User: The target is a probable chorismate pyruvate-lyase from Colwelliaceae: MFELKQQFPIGLDVNWVSADNAPTLQRLNDWLLDPSSLTARLKQHCSDFKVQVLGQKIEGCQAHEANDKILLGEQVLVREVVLFCDDIPHVFARSLLPLRSLTGKQQALAHLGEQSLGQVLFNDPALRREVVEVAEIEPSLRVCELAAMLNLKVNHNLWGRRSLFFIEDKPLMVAEVFLPGARAYIQQEL

The starting nanobody, numbered sequentially, is: EVQLVESGGGLVQPGGSLRLSCAASDYTFSISQMGWYRQAPGKGREFVAAINRSGRAVYADSVKGRFTISRDNSKNTVYLQMNSLRAEDTAVYYCAALRRGRRWIVYWGQGTQVTVSS

Predicted starting complex, target first:
């Protein structure tokens, strides 16, 4: 636990591409392109769901994470967590919350503690999800090193998705990497 | 290859104004954002303002209300109108352009000096 927090920020420097370029594997795509709450779906498959916060800090939005709504260099609150199901790490999540979005009721998003950001977002009736992008995760990336520190064997390239959310007109961006133990990689239903 | 050429820097008194411009030498439809960043001596590069293709702009808090970013897509040019200048605005101002291709590419200009001094 303490060693994981020392790794923050992990970062996620990947080439995000349109969901039309998602892999052809049916189960992986079912998880990658699922429009529903990933937290809610994970809870359906485990008895003990936990969020491990790696850290939070304010930094400038990096070029590889920028888009039409969250611009290069804009100040964002970066939050990184690992989602555990029955003590097994399933998802690494990296969120960018522009400071201009953390106003009014949304100020509370800066103070989630060990709550799932995804769950909080999907409970807001004003939530709108615009764009889903996908990426194949190269073994050299720090998220793969994180997986190894979590005692997971990285035997294949991992996959992630990135979603642009809005509450009202306030953008938020959430990226999720399915770690090696995730159900998205299971070829056969167990 | 895109090259960015900045102009409009110089020496100005506190309370004065300057207008920076930055032209891309080789415009393409893939340029999604252009922006201004600054670096004072001994400090890291700081975000000032950025603007996307549709004209949506974001500003650093330190310049809101004093600086205005605009862009002319037909000329691949971004402008920064700087009003009510202060000594703390003294820096080298860099233009940047973010291009989407198979991956994201950032092009940086060489910088133009802005000095605010009496």
């Amino acid at each position: 636990m303490f060693e994981l927090k020392q790794q923050f920020p992990i970062g996620l420097d990947v080439n995000w591409v349109s969901a039309d370029n998602a892999p052809t594997l049916q189960r992986l795509n079912d998880w990658l392109l699922d429009p529903s709450s990933l937290t809610a779906r994970l809870k359906q498959h485990c008895s003990d769901f936990k969020v491990q916060v790696l850290g939070q800090k304010i930094e400038g939005c990096q070029a590889h994470e920028a888009n039409d709504k969250i611009l290069l260099g804009e100040q964002v609150l970066v939050r990184e967590v690992v989602l555990f199901c029955d003590d097994i790490p399933h998802v690494f999540a990296r969120s960018l919350l522009p400071l201009r979005s953390l106003t009014g009721k949304q100020q509370a998003l800066a103070h989630l503690g060990e709550q799932s950001l995804g769950q909080v977002l999907f409970n807001d009736p004003a939530l709108r999800r615009e764009v889903v992008e996908v990426a194949e995760i190269e073994p050299s990336l720090r998220v793969c090193e994180l997986a190894a520190m979590l005692n997971l064997k990285v035997n294949h390239n991992l996959w992630g998705r990135r979603s642009l959310f809005f509450i009202e007109d306030k953008p938020l961006m959430v990226a999720e990497v399915f770690l090696p133990g995730a159900r998205a990689y299971i070829q056969q239903e167990l | 290859e895109v090259q960015l050429v900045e102009s409009g820097g110089g020496l100005v008194q506190p309370g004065g104004s300057l207008r920076l411009s930055c032209a891309a030498s080789d415009y393409t439809f893939s340029i999604s954002q252009m922006g201004w960043y600054r670096q004072a001596p001994g400090k890291g590069r700081e975000f000032v303002a950025a603007i996307n293709r549709s004209g949506r702009a974001v500003y650093a808090d330190s310049v809101k209300g004093r600086f205005t970013i605009s862009r002319d897509n037909s000329k691949n040019t971004v402008y920064l109108q700087m009003n009510s200048l202060r000594a703390e605005d003294t820096a080298v101002y860099y233009c940047a352009a973010l291009r989407r291709g198979r991956r994201w590419i950032v092009y940086w200009g060489q910088g133009t000096q802005v000095t605010v001094s009496s």

Model: All structures and binding outcomes here are computed predictions, with no measurements behind them.

User: In the binder's CDR3, Arg103 grazes target Asn15 and Trp104 rests on target His64. Is the Arg103→Asn/Trp104→Leu variant predicted to bind less well than the start?

Model: Yes, less well. Asn103 has no steady partner, and Leu104 packs on target Ala63. Losing the large ring may matter, but the swaps aren't separated.

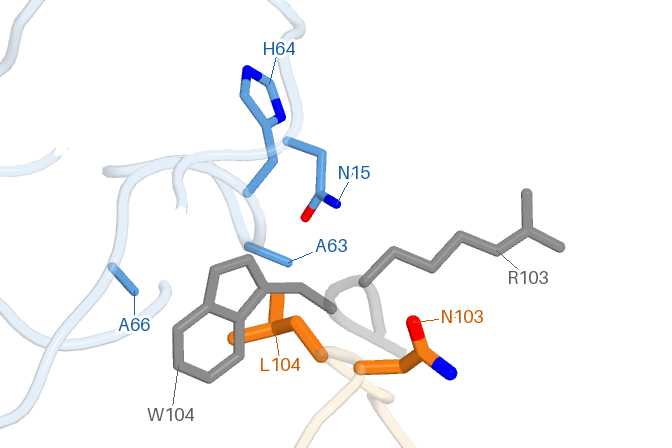
Arg103→Asn/Trp104→Leu near target Asn15, Ala63 and His64, with old side chains gray, new ones orange and target residues blue. Each close-up shows one of several predicted models, with close polar atoms joined by dashes; some don't hold up in repeat predictions, and the text doesn't count them.

User: Arg56 in CDR2 sits near target Lys69, while Arg100 in CDR3 brushes target Trp16 and Glu133. Up, down or flat: predicted binding after Arg56→Ile/Arg100→Lys?

Model: Up, making this the current lead. Ile56 lightly touches the target loop around Lys69, and Lys100 has no steady contact. Removing repulsion between positive charges plausibly contributes.

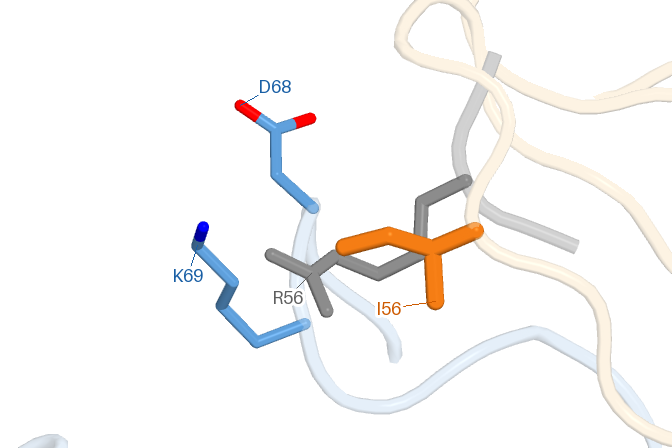
Arg56→Ile beside target Asp68 and Lys69.

User: Val106 in CDR3 packs against target Leu72. Tell me if Val106→Leu compromises modelled binding.

Model: It strengthens it, so Leu106 stays. The longer side chain reaches both Leu72 and Ala63 in a target helix, probably filling the space better. The pose shifts, adding hydrogen bonds from binder Ser32 to target Asp68 and binder Gln33 to target Ile70's backbone.

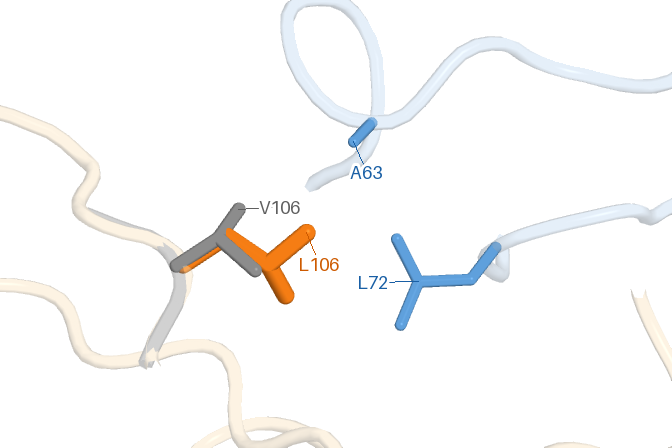
Val106→Leu by target Ala63 and Leu72, with the old binder overlaid on the new pose.

User: Arg102 in CDR3 skims target Trp16, Val17 and Ser18. Does Arg102→Glu hurt predicted binding?

Model: Yes, badly. Position 102 gains a backbone hydrogen bond to target Asn15, but binder Gln33 loses its Ile70 bond and Leu72 packing. Charge reversal may unsettle the fit.

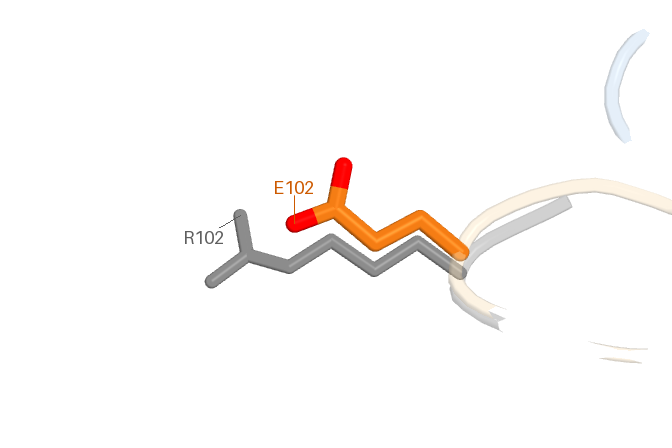
Arg102→Glu, with the old binder overlaid on the new pose.

User: Ile51 in CDR2 grazes target Leu71, and Leu98 in CDR3 packs on target Ala66. Should Ile51→Val/Leu98→Glu strengthen the binder's modelled hold?

Model: No, it gets far weaker, with no reliable pose. A charge against nonpolar Ala66 could be costly, though Val51 may share the blame.

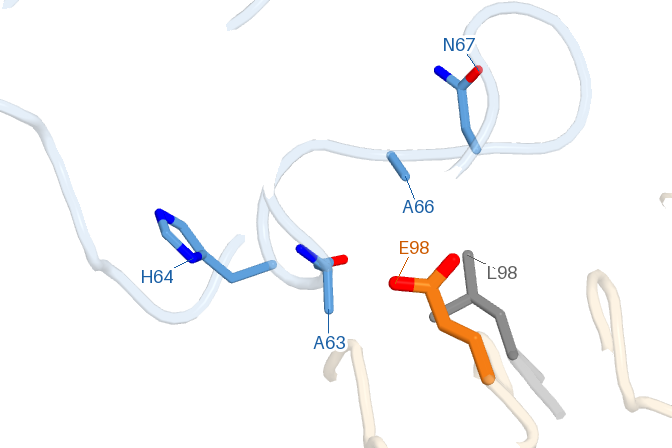
Leu98→Glu near target Ala63, Ala66 and Asn67.

User: In CDR2, Asn52 hydrogen-bonds to target Asp68's backbone and packs on Leu71, which binder Ala57 grazes. How does Asn52→Tyr/Ala57→Leu alter the predicted interaction?

Model: It is greatly diminished, and no convincing pose emerges. The larger side chains may crowd the target loop.

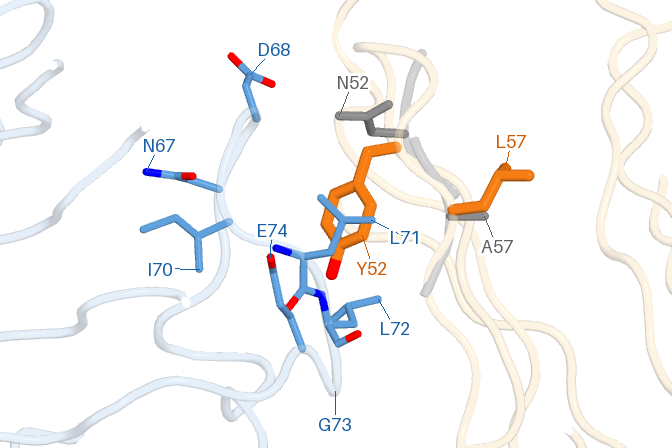
Asn52→Tyr/Ala57→Leu overlaid on the earlier pose, near target Asp68 and Leu71.

User: Asn52 holds that loop, and Leu106 contacts target Ala63 and Leu72. Is Asn52→Lys/Leu106→Phe expected to bind less well than the current lead?

Model: Yes, far less well, and its placement is uncertain. Lysine may forfeit the backbone bond, or phenylalanine may be too bulky.

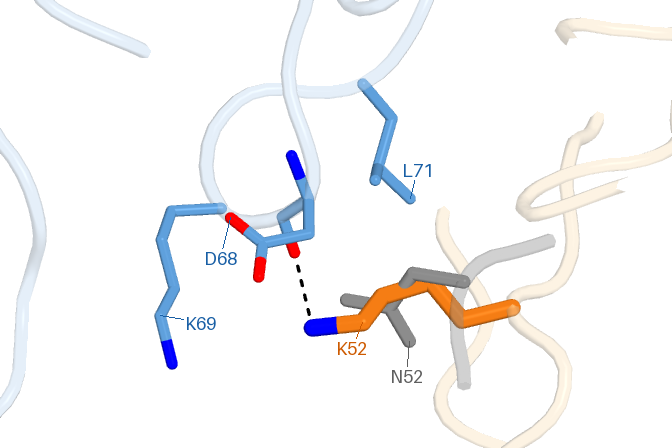
Asn52→Lys beside target Asp68, Lys69 and Leu71.

User: Trp104 now packs on target Asn67 and hydrogen-bonds to Glu133 in a target strand; Leu106 meets Ala63 and Leu72. Up, down or flat: predicted binding after Trp104→Thr/Leu106→Trp?

Model: Sharply down. Trp106 keeps both partners and bonds to Ala63's backbone, but Thr104 makes no steady contact. The new ring apparently cannot replace the lost one.

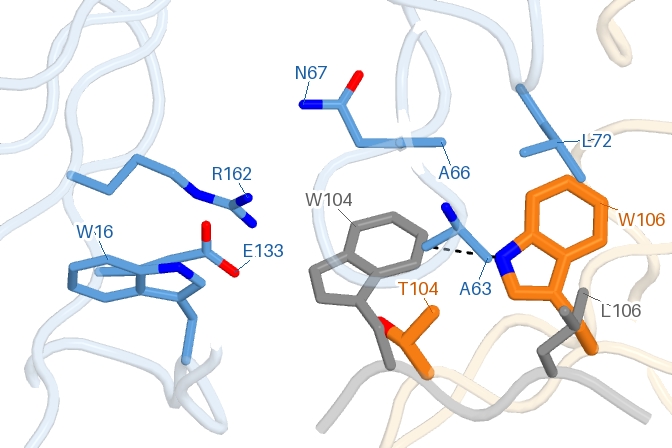
Trp104→Thr/Leu106→Trp among target Ala63, Asn67, Leu72 and Glu133.

User: Gln33 in CDR1 bonds to the target backbone at Asn67, Ile70 and Leu72, and packs on Leu71 and Leu72. Arg102 skims target Trp16 to Ser18. Tell me if Gln33→Asn/Arg102→Glu compromises modelled binding.

Model: Yes, severely. The shorter Asn33 lacks the Ile70 bond and Leu72 packing, and Glu102 has no steady partner. Glu102 alone already does comparable damage, so asparagine's share is unclear.

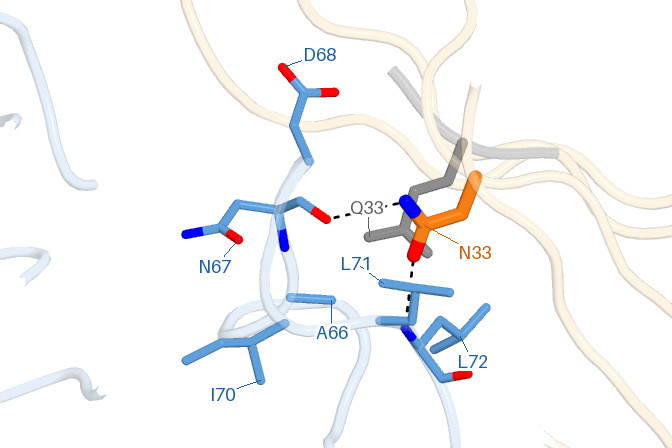
Gln33→Asn beside target Asn67, Ile70, Leu71 and Leu72.

User: Neither Ser30 in CDR1 nor Lys100 steadily touches the target. Does Ser30→Gly/Lys100→Arg hurt predicted binding?

Model: Yes, considerably. Neither replacement makes steady contact, and binder Gln33 loses its bond to target Ile70. The contacts don't explain so large a drop.

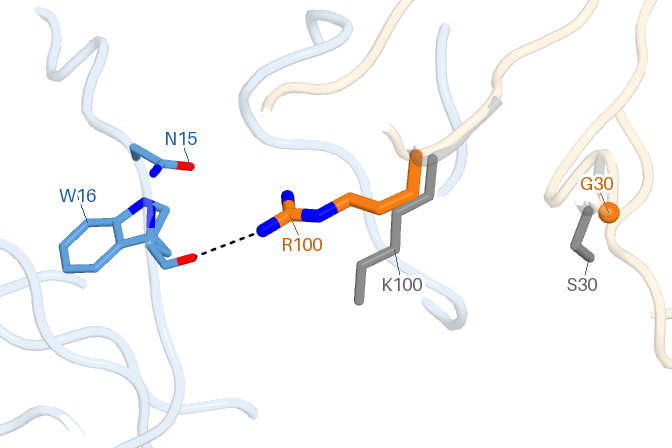
Ser30→Gly/Lys100→Arg near target Asn15 and Trp16, with the old binder overlaid on the new pose.

User: Asn52 engages target Asp68 and Leu71, while Trp104 engages Asn67 and Glu133. Should Asn52→Ile/Trp104→Gln strengthen the modelled hold?

Model: No, it becomes much weaker. Ile52 packs on both partners, but its side chain cannot hydrogen-bond. Gln104 bonds to the target backbone at Ala63 and Ala66 instead, which seemingly doesn't compensate.

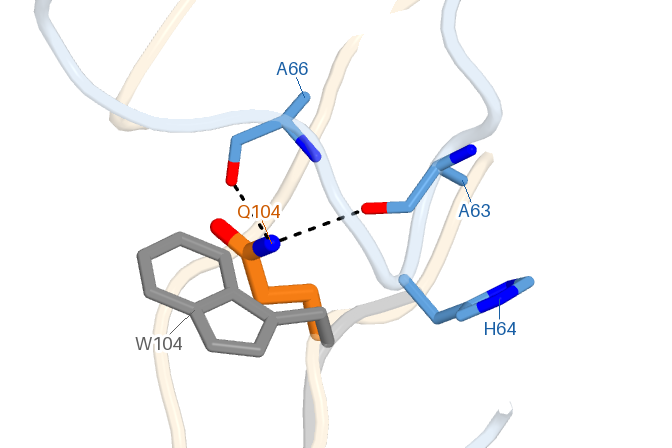
Trp104→Gln near target Ala63, His64 and Ala66, with the old binder overlaid on the new pose.

User: Ala50 in CDR2 brushes target Leu71 and Leu72, and Leu98 rests on Ala66. How does Ala50→Thr/Leu98→Asp alter the predicted interaction?

Model: It is greatly diminished, with no dependable pose. Both swaps put polar groups by nonpolar side chains, a likely mismatch.

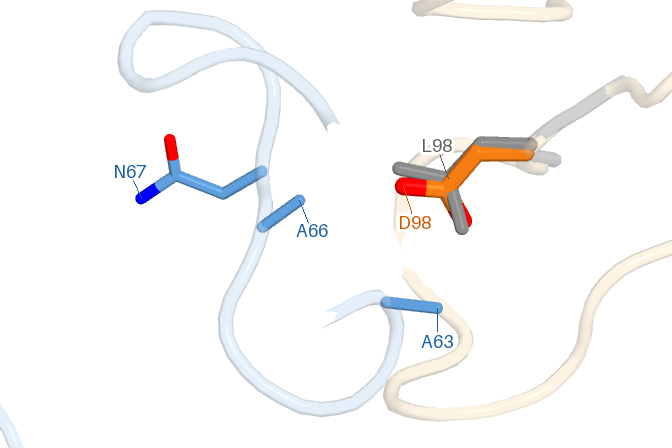
Leu98→Asp overlaid on the earlier pose, near target Ala63, Ala66 and Asn67.

User: Gln33 has its bonds to the target backbone, and Arg103 now packs on target Asn15. Is Gln33→Arg/Arg103→Gln expected to bind less well than the current lead?

Model: Yes, much less well, and the model cannot place it confidently. Arginine may be too long for glutamine's site and lacks its hydrogen-bond acceptor, though Gln103 could contribute.

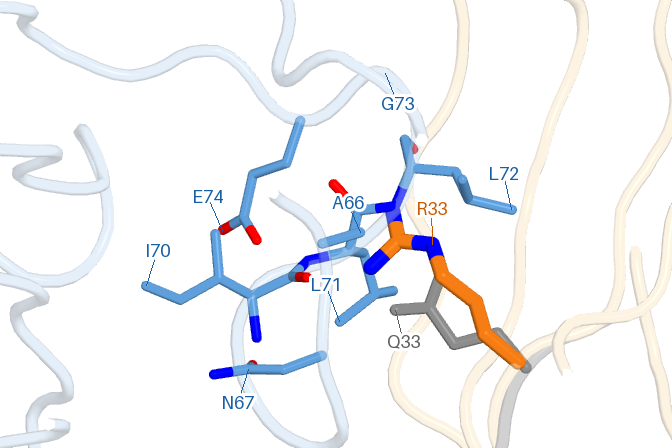
Gln33→Arg overlaid on the earlier pose, near target Asn67, Ile70 and Leu72.

User: Phe29 in CDR1 has no steady target contact, whereas Trp104 meets target Asn67 and Glu133. Up, down or flat: predicted binding after Phe29→Ser/Trp104→Tyr?

Model: Far down. Tyr104 only skims target Ala63, Ala66 and Asn67, without the Glu133 bond. Ser29 makes no steady contact but might loosen CDR1, whose Ser32 and Gln33 both lose bonds.

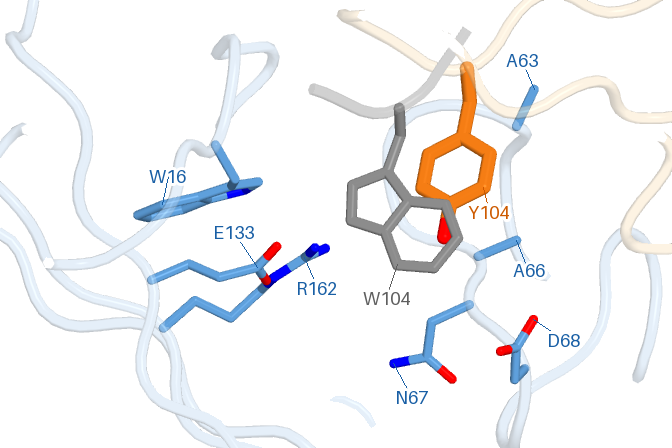
Trp104→Tyr near target Ala66, Asn67 and Glu133.

User: Leu98 packs on target Ala66, and Arg103 on target Asn15. Tell me if Leu98→Met/Arg103→Lys compromises modelled binding.

Model: Yes, heavily. Both contacts survive and Met98 adds target Leu72, but binder Gln33 loses its Ile70 bond and Leu72 packing. Methionine may intrude on that fit, though the cause is uncertain.

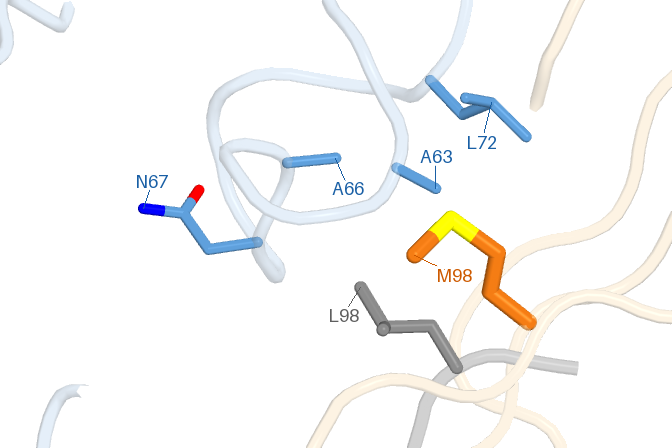
Leu98→Met near target Ala66 and Leu72.

User: Met34 in CDR1 and Ser54 in CDR2 have no steady target contacts. Does Met34→Phe/Ser54→Glu hurt predicted binding?

Model: No, it helps, and this becomes the current lead. Glu54 forms a salt bridge with target Lys69, and binder Arg53 gains one with Asp68. Charge pairing is the likely reason, although Phe34, with no steady contact, could help indirectly.

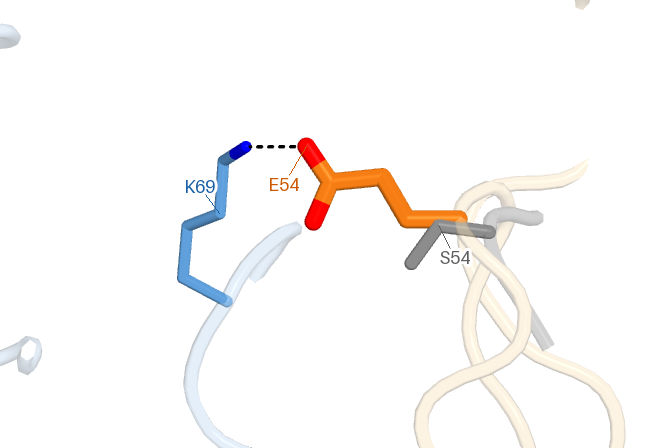
Ser54→Glu beside target Lys69.

User: Arg102 now hydrogen-bonds to target Asn21, and Leu106 packs on Leu72. Should Arg102→Ser/Leu106→Ile strengthen the modelled hold?

Model: No, it weakens greatly. Ser102 merely brushes target Asn15. Ile106 packs on Ala63 and Leu72, but binder Gln33 and Phe47 lose their Leu72 packing. Serine's short reach or isoleucine's different branching could be responsible.

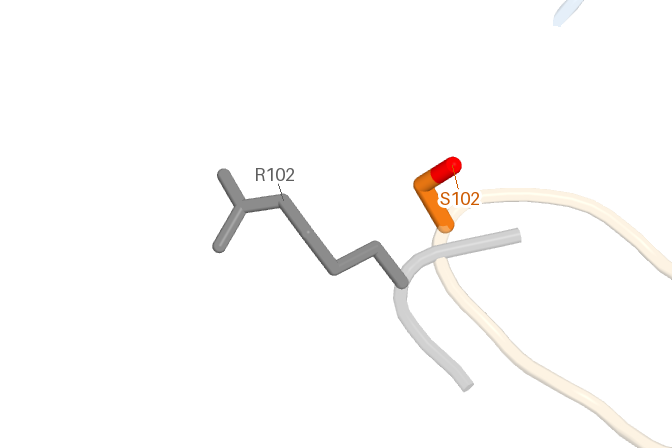
Arg102→Ser, with the old binder overlaid on the new pose.

User: Which design comes out best?

Model: The one carrying Met34→Phe/Ser54→Glu/Arg56→Ile/Arg100→Lys/Val106→Leu, predicted to bind far better than the start, with a confidently modelled interface: EVQLVESGGGLVQPGGSLRLSCAASDYTFSISQFGWYRQAPGKGREFVAAINREGIAVYADSVKGRFTISRDNSKNTVYLQMNSLRAEDTAVYYCAALRKGRRWILYWGQGTQVTVSS

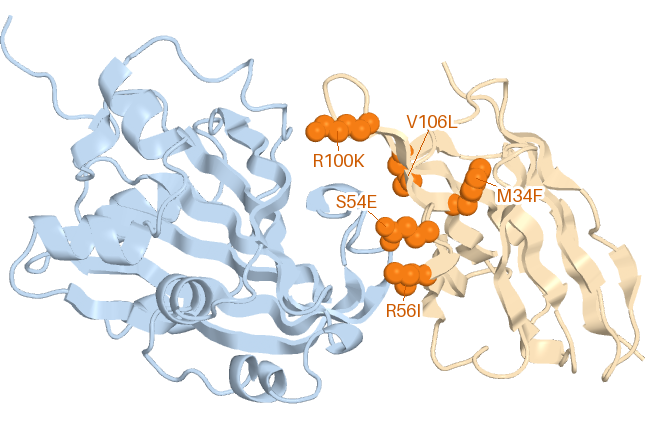
The final complex, with the target pale blue, the binder pale orange and changed side chains as orange spheres.

User: What does this target want from a binder?

Model: The predictions favor a close fit around the target loop from Ala66 to Leu72. Binder Gln33 and Asn52 supply amides that bond to its backbone. Phe47, Ala50, Val58, Leu98 and Leu106 cover its nonpolar side chains, with leucine preferred over valine at 106.

They also favor complementary polar partners: binder Ser32 and Arg53 for target Asp68, Glu54 for Lys69, Lys100 and Trp104 for Glu133, and Arg102 for Asn21. Trp104 also packs on the loop.

They disfavor glutamate at binder position 102 and, less certainly because those swaps came in pairs, positive charge at 56, acids at 98, and replacing Gln33, Asn52 or Trp104. A new contact rarely seems worth disturbing Gln33's hold on the loop.